# Fitting an antibody to a Pseudoxanthomonas OmpA family protein

A lone tryptophan, set in a helix, marks the site on this target, an OmpA family protein from Pseudoxanthomonas. The binder is an antibody Fv. All structures and outcomes here come from computation, not from an assay.

Target sequence: MAAADVVDGRSARILFDSGSAVVPADTSARLSGVLGTLSADPGKRVRVSGFHDASGDAAANEALAKQRAEAIQQWLVVNGVAADRITLDKPAQTTGSGDADEARRVDVLVE

Starting design: VH: QVQLQESGPGLVKPSQTLSLTCSFSGFSLTNTVYGLGWIRQPSGKGLEWLAYISALDIKLYNPSLKSRLTISKDTSKNQVSLKITSVTAADTAVYFCARQDMYAYSYWGQGTLVTVSS VL: DIQMTQSTSSLSASVGDRVTITCRASQRIDKYLAWYQQKPGKAVKLLIYYASNLQSGVPSRFSGSGSGTDYTLTISSLQQEDFATYFCQQDYSGSWTFGQGTKLEIK

In silico complex, binder last:
């Protein structure tokens, strides 16, 4: 149910177009809760993990997942989250879960 | 084509408030991948970061100067302003505005000289 | 605050020389370092970001390297237009700081 899918201040998911690491236009809306949490508590850190869909070349896809995470890290820095608070995480498996649209993403988690 | 231009009073008396404006074109602070900062350079000296404002109105200040600084933006006019209160001779400098992207200040204005003198 | 130190304030070299400019951070900055060029009468120009990435439009004779606390800018074959002052800057902390600058004078 869409009304039960509350985006909280602890986590967010940023969805990317196929083959792209360009920061999506809805990024500010999706990260508003996370930014609020990080602003309210200077001791908290954020973990950023990039993913790709199941299609295409494996090495190119791992590079794309990394590029997506780096783009969101850059966006966070521009928006006031110092680089020393951000961990770029390489998950054990970079293929994202769900449909291809949901797999092409960056997950952001406040720790 | 990205361009930034600083404007300021040229001459300010001690204890007054210094007001600076950065007018820019070729981008908008509606795009959340950008922010704009102020950096100054006293004659013959290095660069000192002063303040920063993002498209989302996130404001950062140099901690040693924070009590004297106010940064603001007018997105519709493509302008960012900086105020520095209670100026002294130590505030005499060339003042630059610059756009931050890609982990650095990638586009700078040519700077405007402000002299604090009685 | 993270202090950035450029130990050489002025350097003289000839056209064609290989020039290296150094910058040391007071603590580890994990490659969050940029290099800038400042010429009299011109806007400040970004050369290198994230320690080693060449900014678009910057000649390939410029390169950056380093990690941890120690970083370098190298000009592989000095040109007349490279006469300028060069600054390093960290963006690892939320309080950006610059080195004092190194003025490169062409003989």
């Amino acid at each position: 149910m869409a009304a039960a899918d509350v985006v909280d201040g602890r986590s967010a998911r940023i969805l990317f177009d196929s083959g792209s690491a360009v920061v999506p236009a809805d990024t500010s809306a999706r990260l508003s809760g996370v930014l609020g949490t990080l602003s309210a508590d200077p001791g908290k850190r954020v973990r950023v993990s990039g993913f790709h869909d199941a299609s295409g070349d494996a090495a190119a896809n791992e590079a794309l997942a990394k590029q997506r995470a780096e783009a969101i890290q850059q966006w966070l820095v521009v928006n006031g989250v110092a680089a020393d608070r951000i961990t770029l995480d390489k998950p054990a498996q970079t293929t994202g879960s769900g449909d291809a649209d949901e797999a092409r993403r960056v997950d952001v988690l406040v720790e | 084509q990205v361009q930034l231009q600083e404007s300021g009073p040229g001459l300010v008396k001690p204890s007054q408030t210094l007001s600076l404006t950065c007018s820019f074109s070729g981008f908008s602070l509606t795009n959340t991948v950008y922010g704009l900062g102020w950096i100054r350079q006293p004659s013959g000296k290095g660069l000192e970061w002063l303040a920063y404002i993002s498209a989302l109105d996130i404001k950062l200040y140099n901690p040693s100067l924070k009590s004297r600084l106010t940064i603001s933006k007018d997105t519709s006019k493509n302008q960012v302003s900086l105020k520095i209160t209670s100026v002294t001779a130590a505030d005499t400098a060339v003042y630059f505005c610059a756009r931050q992207d890609m982990y650095a200040y990638s586009y700078w204005g040519q700077g405007t000289l402000v002299t604090v003198s009685s | 605050d993270i202090q950035m130190t450029q130990s050489t304030s002025s350097l003289s070299a000839s056209v064609g020389d290989r020039v290296t400019i150094t910058c040391r951070a007071s603590q580890r900055i994990d490659k969050y370092l940029a290099w800038y060029q400042q010429k009299p009468g011109k806007a400040v120009k970004l050369l290198i970001y994230y320690a080693s990435n060449l900014q678009s439009g910057v000649p390939s004779r410029f390169s950056g390297s380093g990690s941890g606390t120690d970083y370098t800018l190298t000009i592989s074959s000095l040109q007349q237009e490279d006469f300028a002052t060069y600054f390093c800057q960290q963006d690892y902390s939320g309080s950006w700081t610059f080195g004092q600058g190194t003025k490169l004078e062409i003989k």

Numbering is sequential along each chain. Binder residues are labelled heavy or light; all others are the target's. Initially, heavy T32 and heavy L56 lie against W75, heavy Y52 meets V78, and light Y92 runs alongside A83 and D84. Each variant is compared with the working design, the best so far.

## 1. Heavy V33M + light G94S

Problem: Gain, loss or no change from heavy V33M + light G94S?

Solution: A predicted gain. Heavy M33 keeps valine's contact with V23 and also reaches W75, while light residue 94 only grazes A82 either way. Methionine's longer reach may help, though neither mutation is tested alone. Both enter the working design.

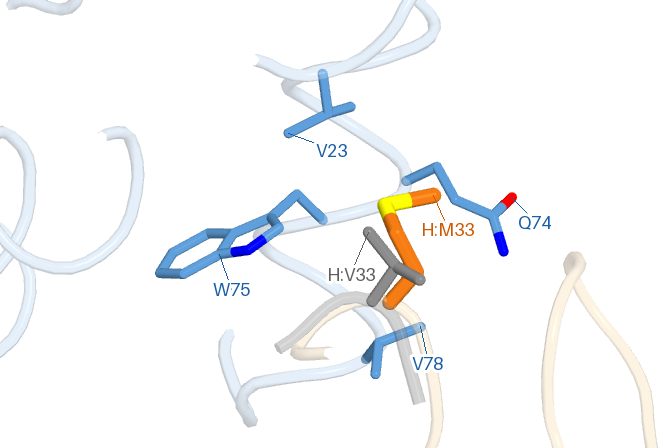
Heavy V33M, old side chain gray and new orange, with target V23, Q74, W75 and V78 in blue. Each close-up shows one of several predicted models, with close polar atoms joined by dashes; the discussion ignores those that don't recur across predictions.

## 2. Heavy T32S + heavy Y103F

Problem: Which way, if any, does binding move with heavy T32S + heavy Y103F?

Solution: Downward, in the prediction. Heavy S32 preserves threonine's contacts with W75 and N79. Heavy F103 rests against Q73, Q74 and V77 but, lacking tyrosine's hydroxyl, loses a hydrogen bond to Q73. Either mutation could be responsible, and neither is kept.

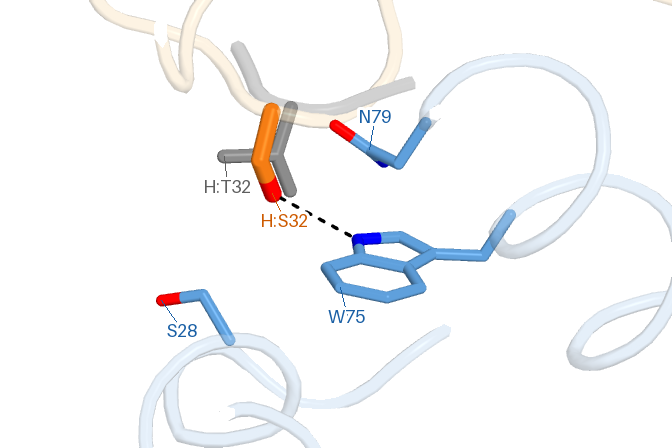
Heavy T32S beside target S28, W75 and N79.

## 3. Heavy M102T

Problem: Can heavy M102T out-bind the working design?

Solution: No, it is predicted to fall far short. Heavy M102 only brushes Q74, and the variant cannot be placed reliably, so contacts do not explain the loss. A short, branched side chain may suit this loop poorly. Methionine stays.

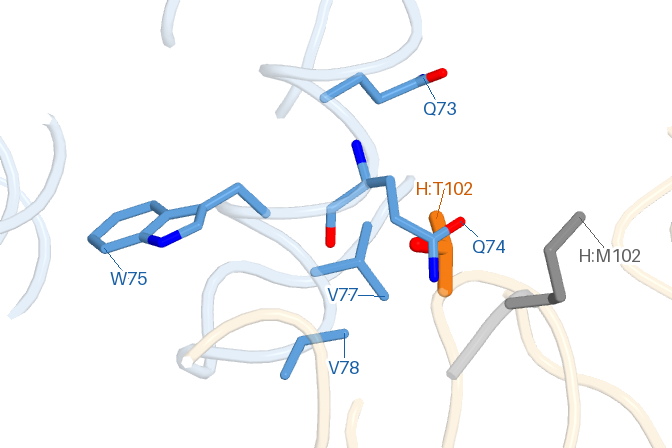
Heavy M102T overlaid on the working design's pose, near target Q73, Q74 and W75.

## 4. Heavy I58N + light Y92R

Problem: Gain, loss or no change from heavy I58N + light Y92R?

Solution: A large predicted loss, with no dependable pose. In the working design, heavy I58 leans on N79, and light Y92 covers A83 and D84, bonding backbone to backbone. More polar replacements may weaken that packing, but their effects cannot be separated. Both are dropped.

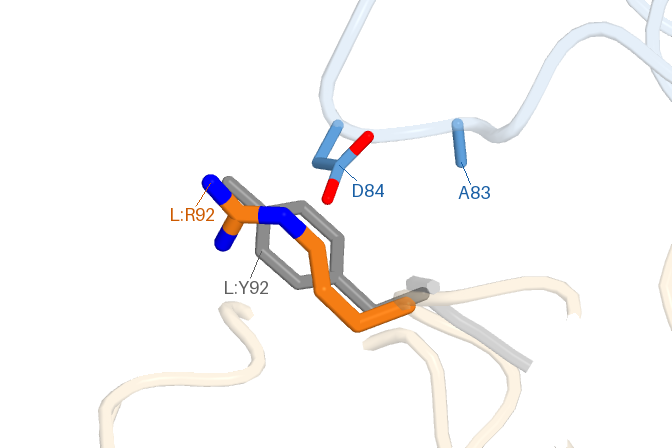
Light Y92R overlaid on the working design's pose, beside target A83 and D84.

## 5. Heavy M102N

Problem: In which direction, if any, does heavy M102N shift binding?

Solution: Sharply downward, as modelled. The variant's placement is uncertain, and methionine's faint contact with Q74 again explains little. Since threonine also fares badly, this position may prefer a longer, nonpolar side chain. Methionine remains.

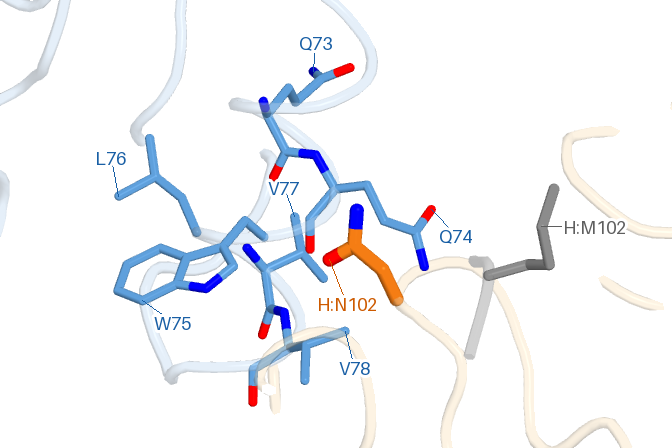
Heavy M102N superimposed on the working design's pose, along target Q73 to V78.

## 6. Heavy T32S

Problem: Can heavy T32S alone out-bind the working design?

Solution: No, its computed binding falls far short, and no trustworthy pose emerges. Heavy T32 nestles against W75, hydrogen-bonds to it and makes a backbone hydrogen bond with N79. Serine retains the hydroxyl but lacks the methyl group, which may supply packing or steady the hydroxyl. The milder loss alongside heavy Y103F is unexplained. Threonine stays.

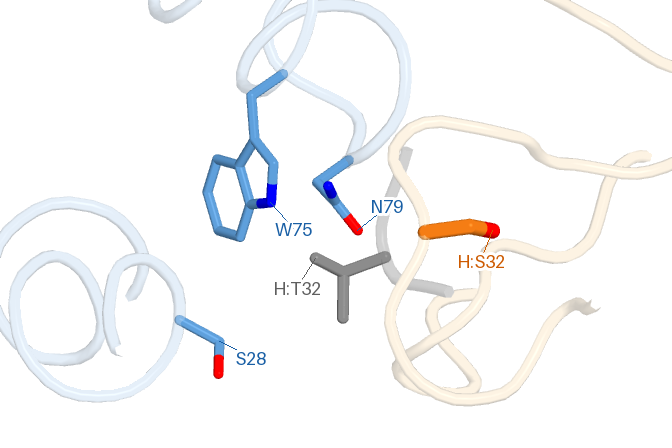
Heavy T32S overlaid on the working design's pose, with target S28, W75 and N79.

## 7. Heavy T32N

Problem: Gain, loss or no change from heavy T32N?

Solution: A large predicted loss. The pose is too uncertain to show what becomes of the contacts with W75 and N79. Asparagine, like serine, can form hydrogen bonds, which suggests that threonine's branched shape matters as well as its polarity. The mutation is discarded.

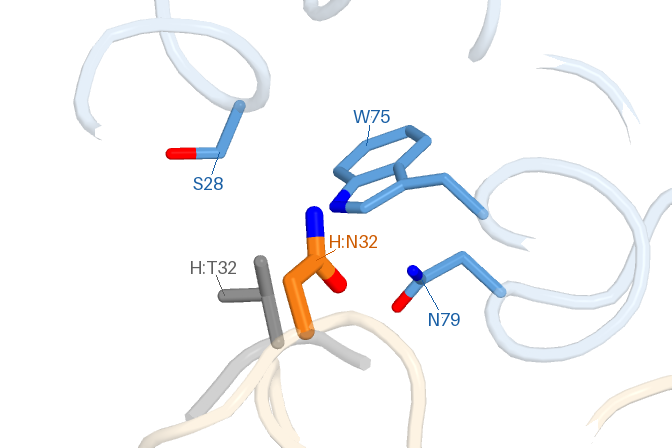
Heavy T32N placed on the working design's pose, with target S28, W75 and N79.

## 8. Heavy Y52L + light S93N

Problem: Which way, if any, does heavy Y52L + light S93N move binding?

Solution: Steeply downward, by prediction. Heavy Y52 presses against V78 and hydrogen-bonds to its backbone, whereas leucine, shorter and without a hydroxyl, scarcely reaches it. Light residue 93 skims A82 and D84 before and after. The lost tyrosine is the likelier cause, though it is not isolated. Neither mutation is kept.

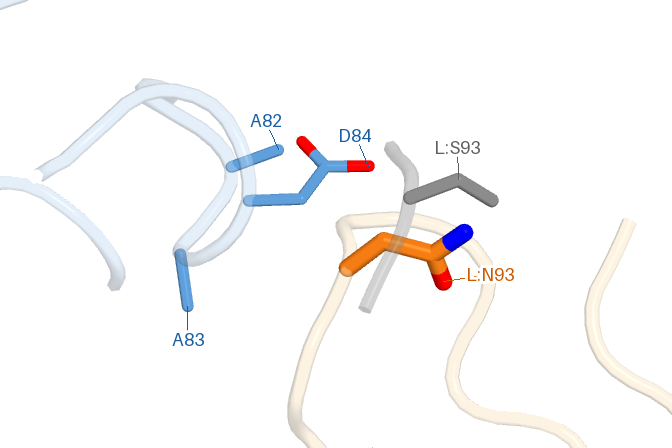
Light S93N beside target A82, A83 and D84.

## 9. Heavy Y34F + heavy L56F

Problem: Can heavy Y34F + heavy L56F out-bind the working design?

Solution: No, it is expected to bind far less well and has no reliable pose. Beforehand, heavy Y34 only grazes V78, while heavy L56 fits against S28, W75 and N79. A rigid ring could crowd that spot, or the hydroxyl of heavy Y34 could matter within the antibody. Both mutations are dropped.

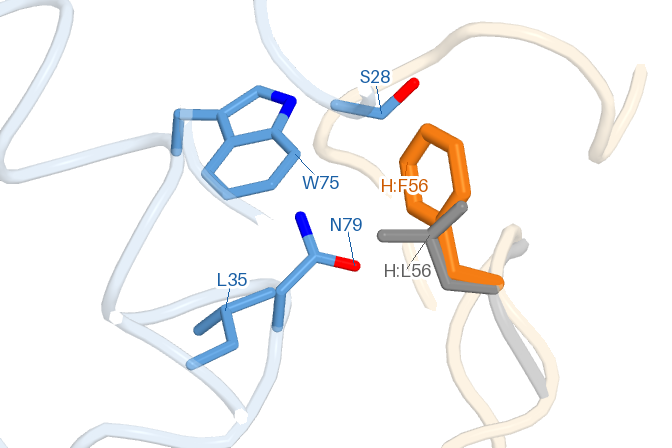
Heavy L56F overlaid on the working design's pose, among target S28, L35, W75 and N79.

## 10. Heavy L56F

Problem: Gain, loss or no change from heavy L56F alone?

Solution: A large computed loss, again without a settled pose. This mutation is therefore damaging even without heavy Y34F. Both side chains are hydrophobic, so the space beside S28, W75 and N79 probably discriminates by size or shape. Leucine stays.

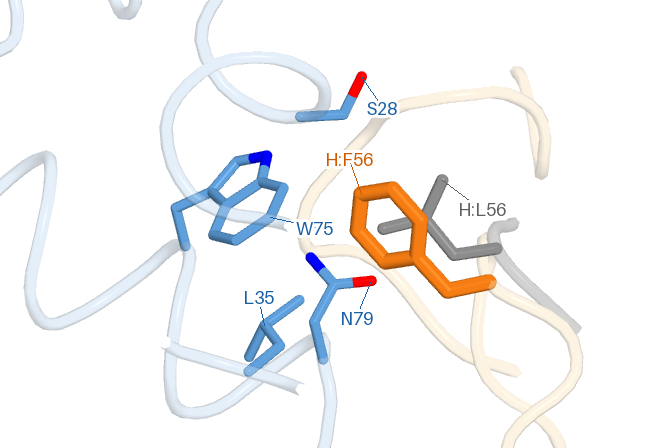
Heavy L56F alone on the working design's pose, among target S28, L35, W75 and N79.

## 11. Light D91T

Problem: In which direction, if any, does light D91T shift binding?

Solution: Upward: predicted binding improves. Both residues make only glancing contact with A83, so the contacts offer no explanation. Removing a negative charge at the interface may lower the cost of shedding water. Light T91 joins the working design.

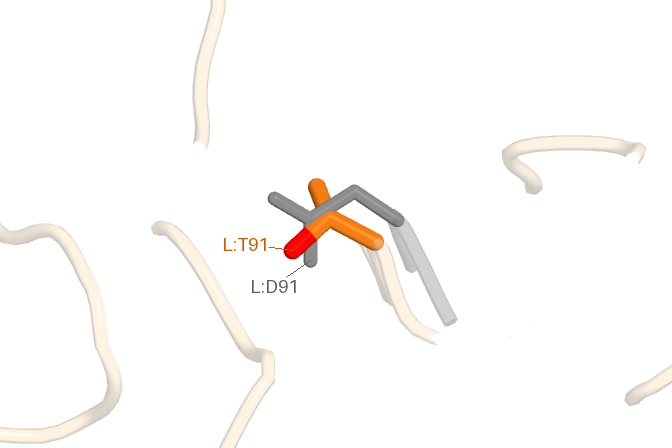
Light D91T, with no target residue near enough to draw.

## 12. Heavy Q100Y + light Y32H

Problem: Can heavy Q100Y + light Y32H out-bind the working design?

Solution: Yes, it is predicted to. Heavy Y100 meets V78 as glutamine does, but its ring may cover that nonpolar side chain better. Light H32 keeps the contact with A83 and hydrogen-bonds to Q74 in place of Q73.

Elsewhere, heavy M102 gains contact with A71, while heavy M33 leaves Q74 and W75, and heavy L56 leaves S28. Neither mutation can take sole credit, and both are carried forward.

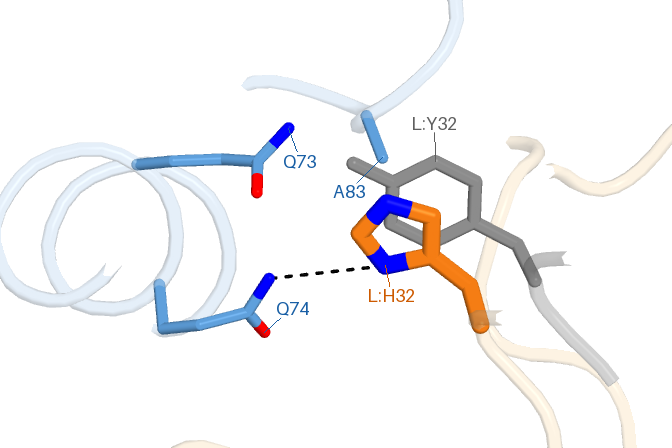
Light Y32H with target Q73, Q74 and A83.

## 13. Light Y92K

Problem: Gain, loss or no change from light Y92K?

Solution: A predicted loss. Lysine preserves both the packing and the backbone hydrogen bonds with A83 and D84, so no missing contact accounts for it. A flat ring may provide a steadier surface than a flexible, charged chain. Tyrosine stays.

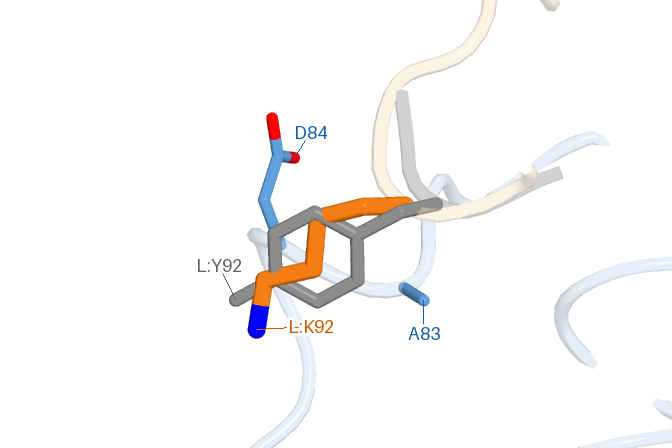
Light Y92K beside target A83 and D84.

## 14. Heavy S54W + light S93D

Problem: Which way, if any, does binding move with heavy S54W + light S93D?

Solution: Far downward, as modelled, and the pose is unresolved. In the working design, heavy S54 just brushes V78 and N79, and light S93 skims A82 and D84. Tryptophan may be too bulky, or aspartate may repel D84. Neither is adopted.

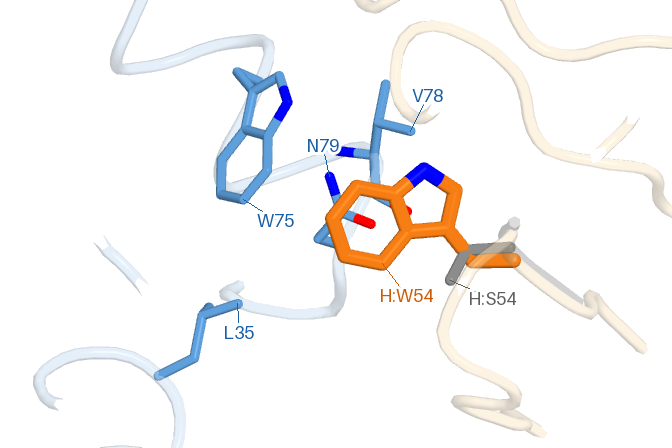
Heavy S54W overlaid on the working design's pose, near target L35, W75, V78 and N79.

## 15. Heavy S54N + heavy L60H

Problem: Can heavy S54N + heavy L60H out-bind the working design?

Solution: No, predicted binding falls far short despite new contacts. Heavy N54 hydrogen-bonds to the V78 backbone, heavy H60 reaches G80 where leucine has no stable partner, and heavy Y100 picks up V77. However, heavy L56 loses W75 and heavy I58 loses N79. The additions may displace more valuable packing, and the pair is dropped.

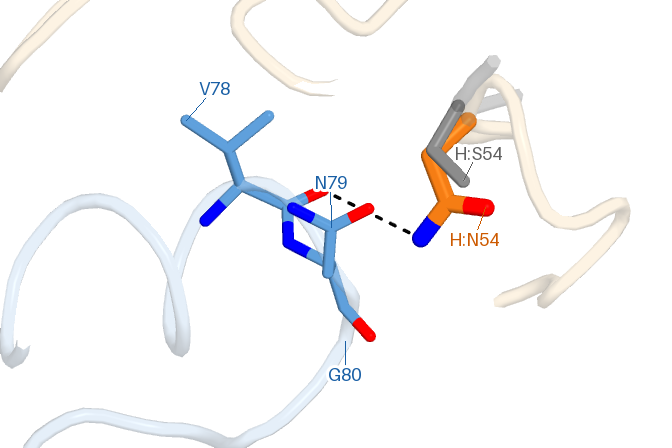
Heavy S54N with target V78, N79 and G80.

## 16. Heavy T32F + heavy L56S

Problem: Gain, loss or no change from heavy T32F + heavy L56S?

Solution: A computed loss. Heavy F32 spreads over S28, W75 and N79 and keeps the backbone bond with N79, but forfeits the hydrogen bond to W75. Heavy S56 gives up leucine's packing against W75 and N79, merely grazing L35 and N79. Heavy S54 settles against N79, while heavy I58 moves from N79 to G80. The ring may partly replace the missing leucine, but neither mutation is kept.

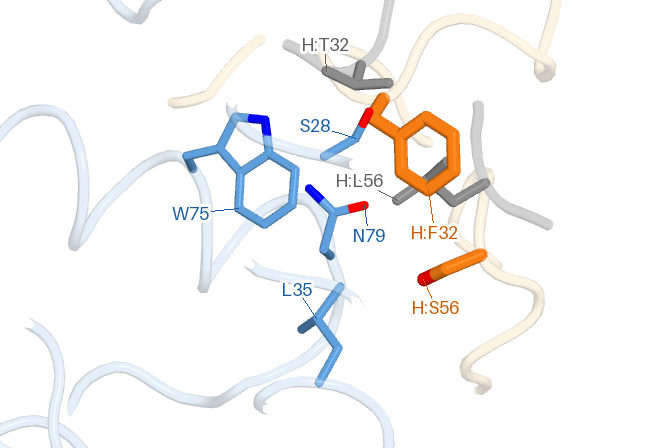
Heavy T32F + heavy L56S among target S28, L35, W75 and N79.

## The resulting design

The best design carries heavy V33M + heavy Q100Y + light Y32H + light D91T + light G94S. Its interface is modelled with confidence, and it is predicted to bind far better than the start.

Final design: VH: QVQLQESGPGLVKPSQTLSLTCSFSGFSLTNTMYGLGWIRQPSGKGLEWLAYISALDIKLYNPSLKSRLTISKDTSKNQVSLKITSVTAADTAVYFCARYDMYAYSYWGQGTLVTVSS VL: DIQMTQSTSSLSASVGDRVTITCRASQRIDKHLAWYQQKPGKAVKLLIYYASNLQSGVPSRFSGSGSGTDYTLTISSLQQEDFATYFCQQTYSSSWTFGQGTKLEIK

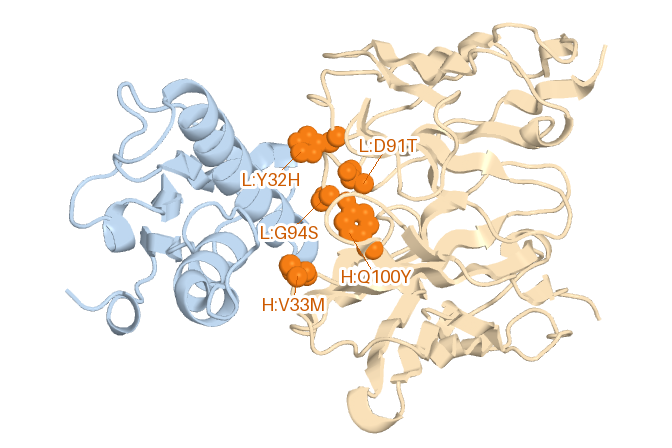
The whole final complex, target pale blue and binder pale orange, with side chains that differ from the start as orange spheres.

## What does this target want from a binder?

Around W75 and N79, the predictions favor compact, branched side chains: heavy T32 with its hydroxyl and methyl, aliphatic heavy L56, and probably heavy I58. At V78 they favor tyrosines, with heavy Y52 bonding to the backbone and heavy Y100 packing, although both are judged only in paired mutations.

Near A71 and Q74, the preferred design places long, nonpolar heavy M102, with heavy Y103 and the hydrogen-bonding light H32 also meeting Q74. By A83 and D84, the predictions favor aromatic light Y92, bonded backbone to backbone, beside uncharged light T91.

They disfavor short polar residues at heavy 102, serine or asparagine at heavy 32, phenylalanine at heavy 56 and positively charged residues at light 92. Larger residues at heavy 54 also fare poorly in the pairs tried, even where they add a hydrogen bond.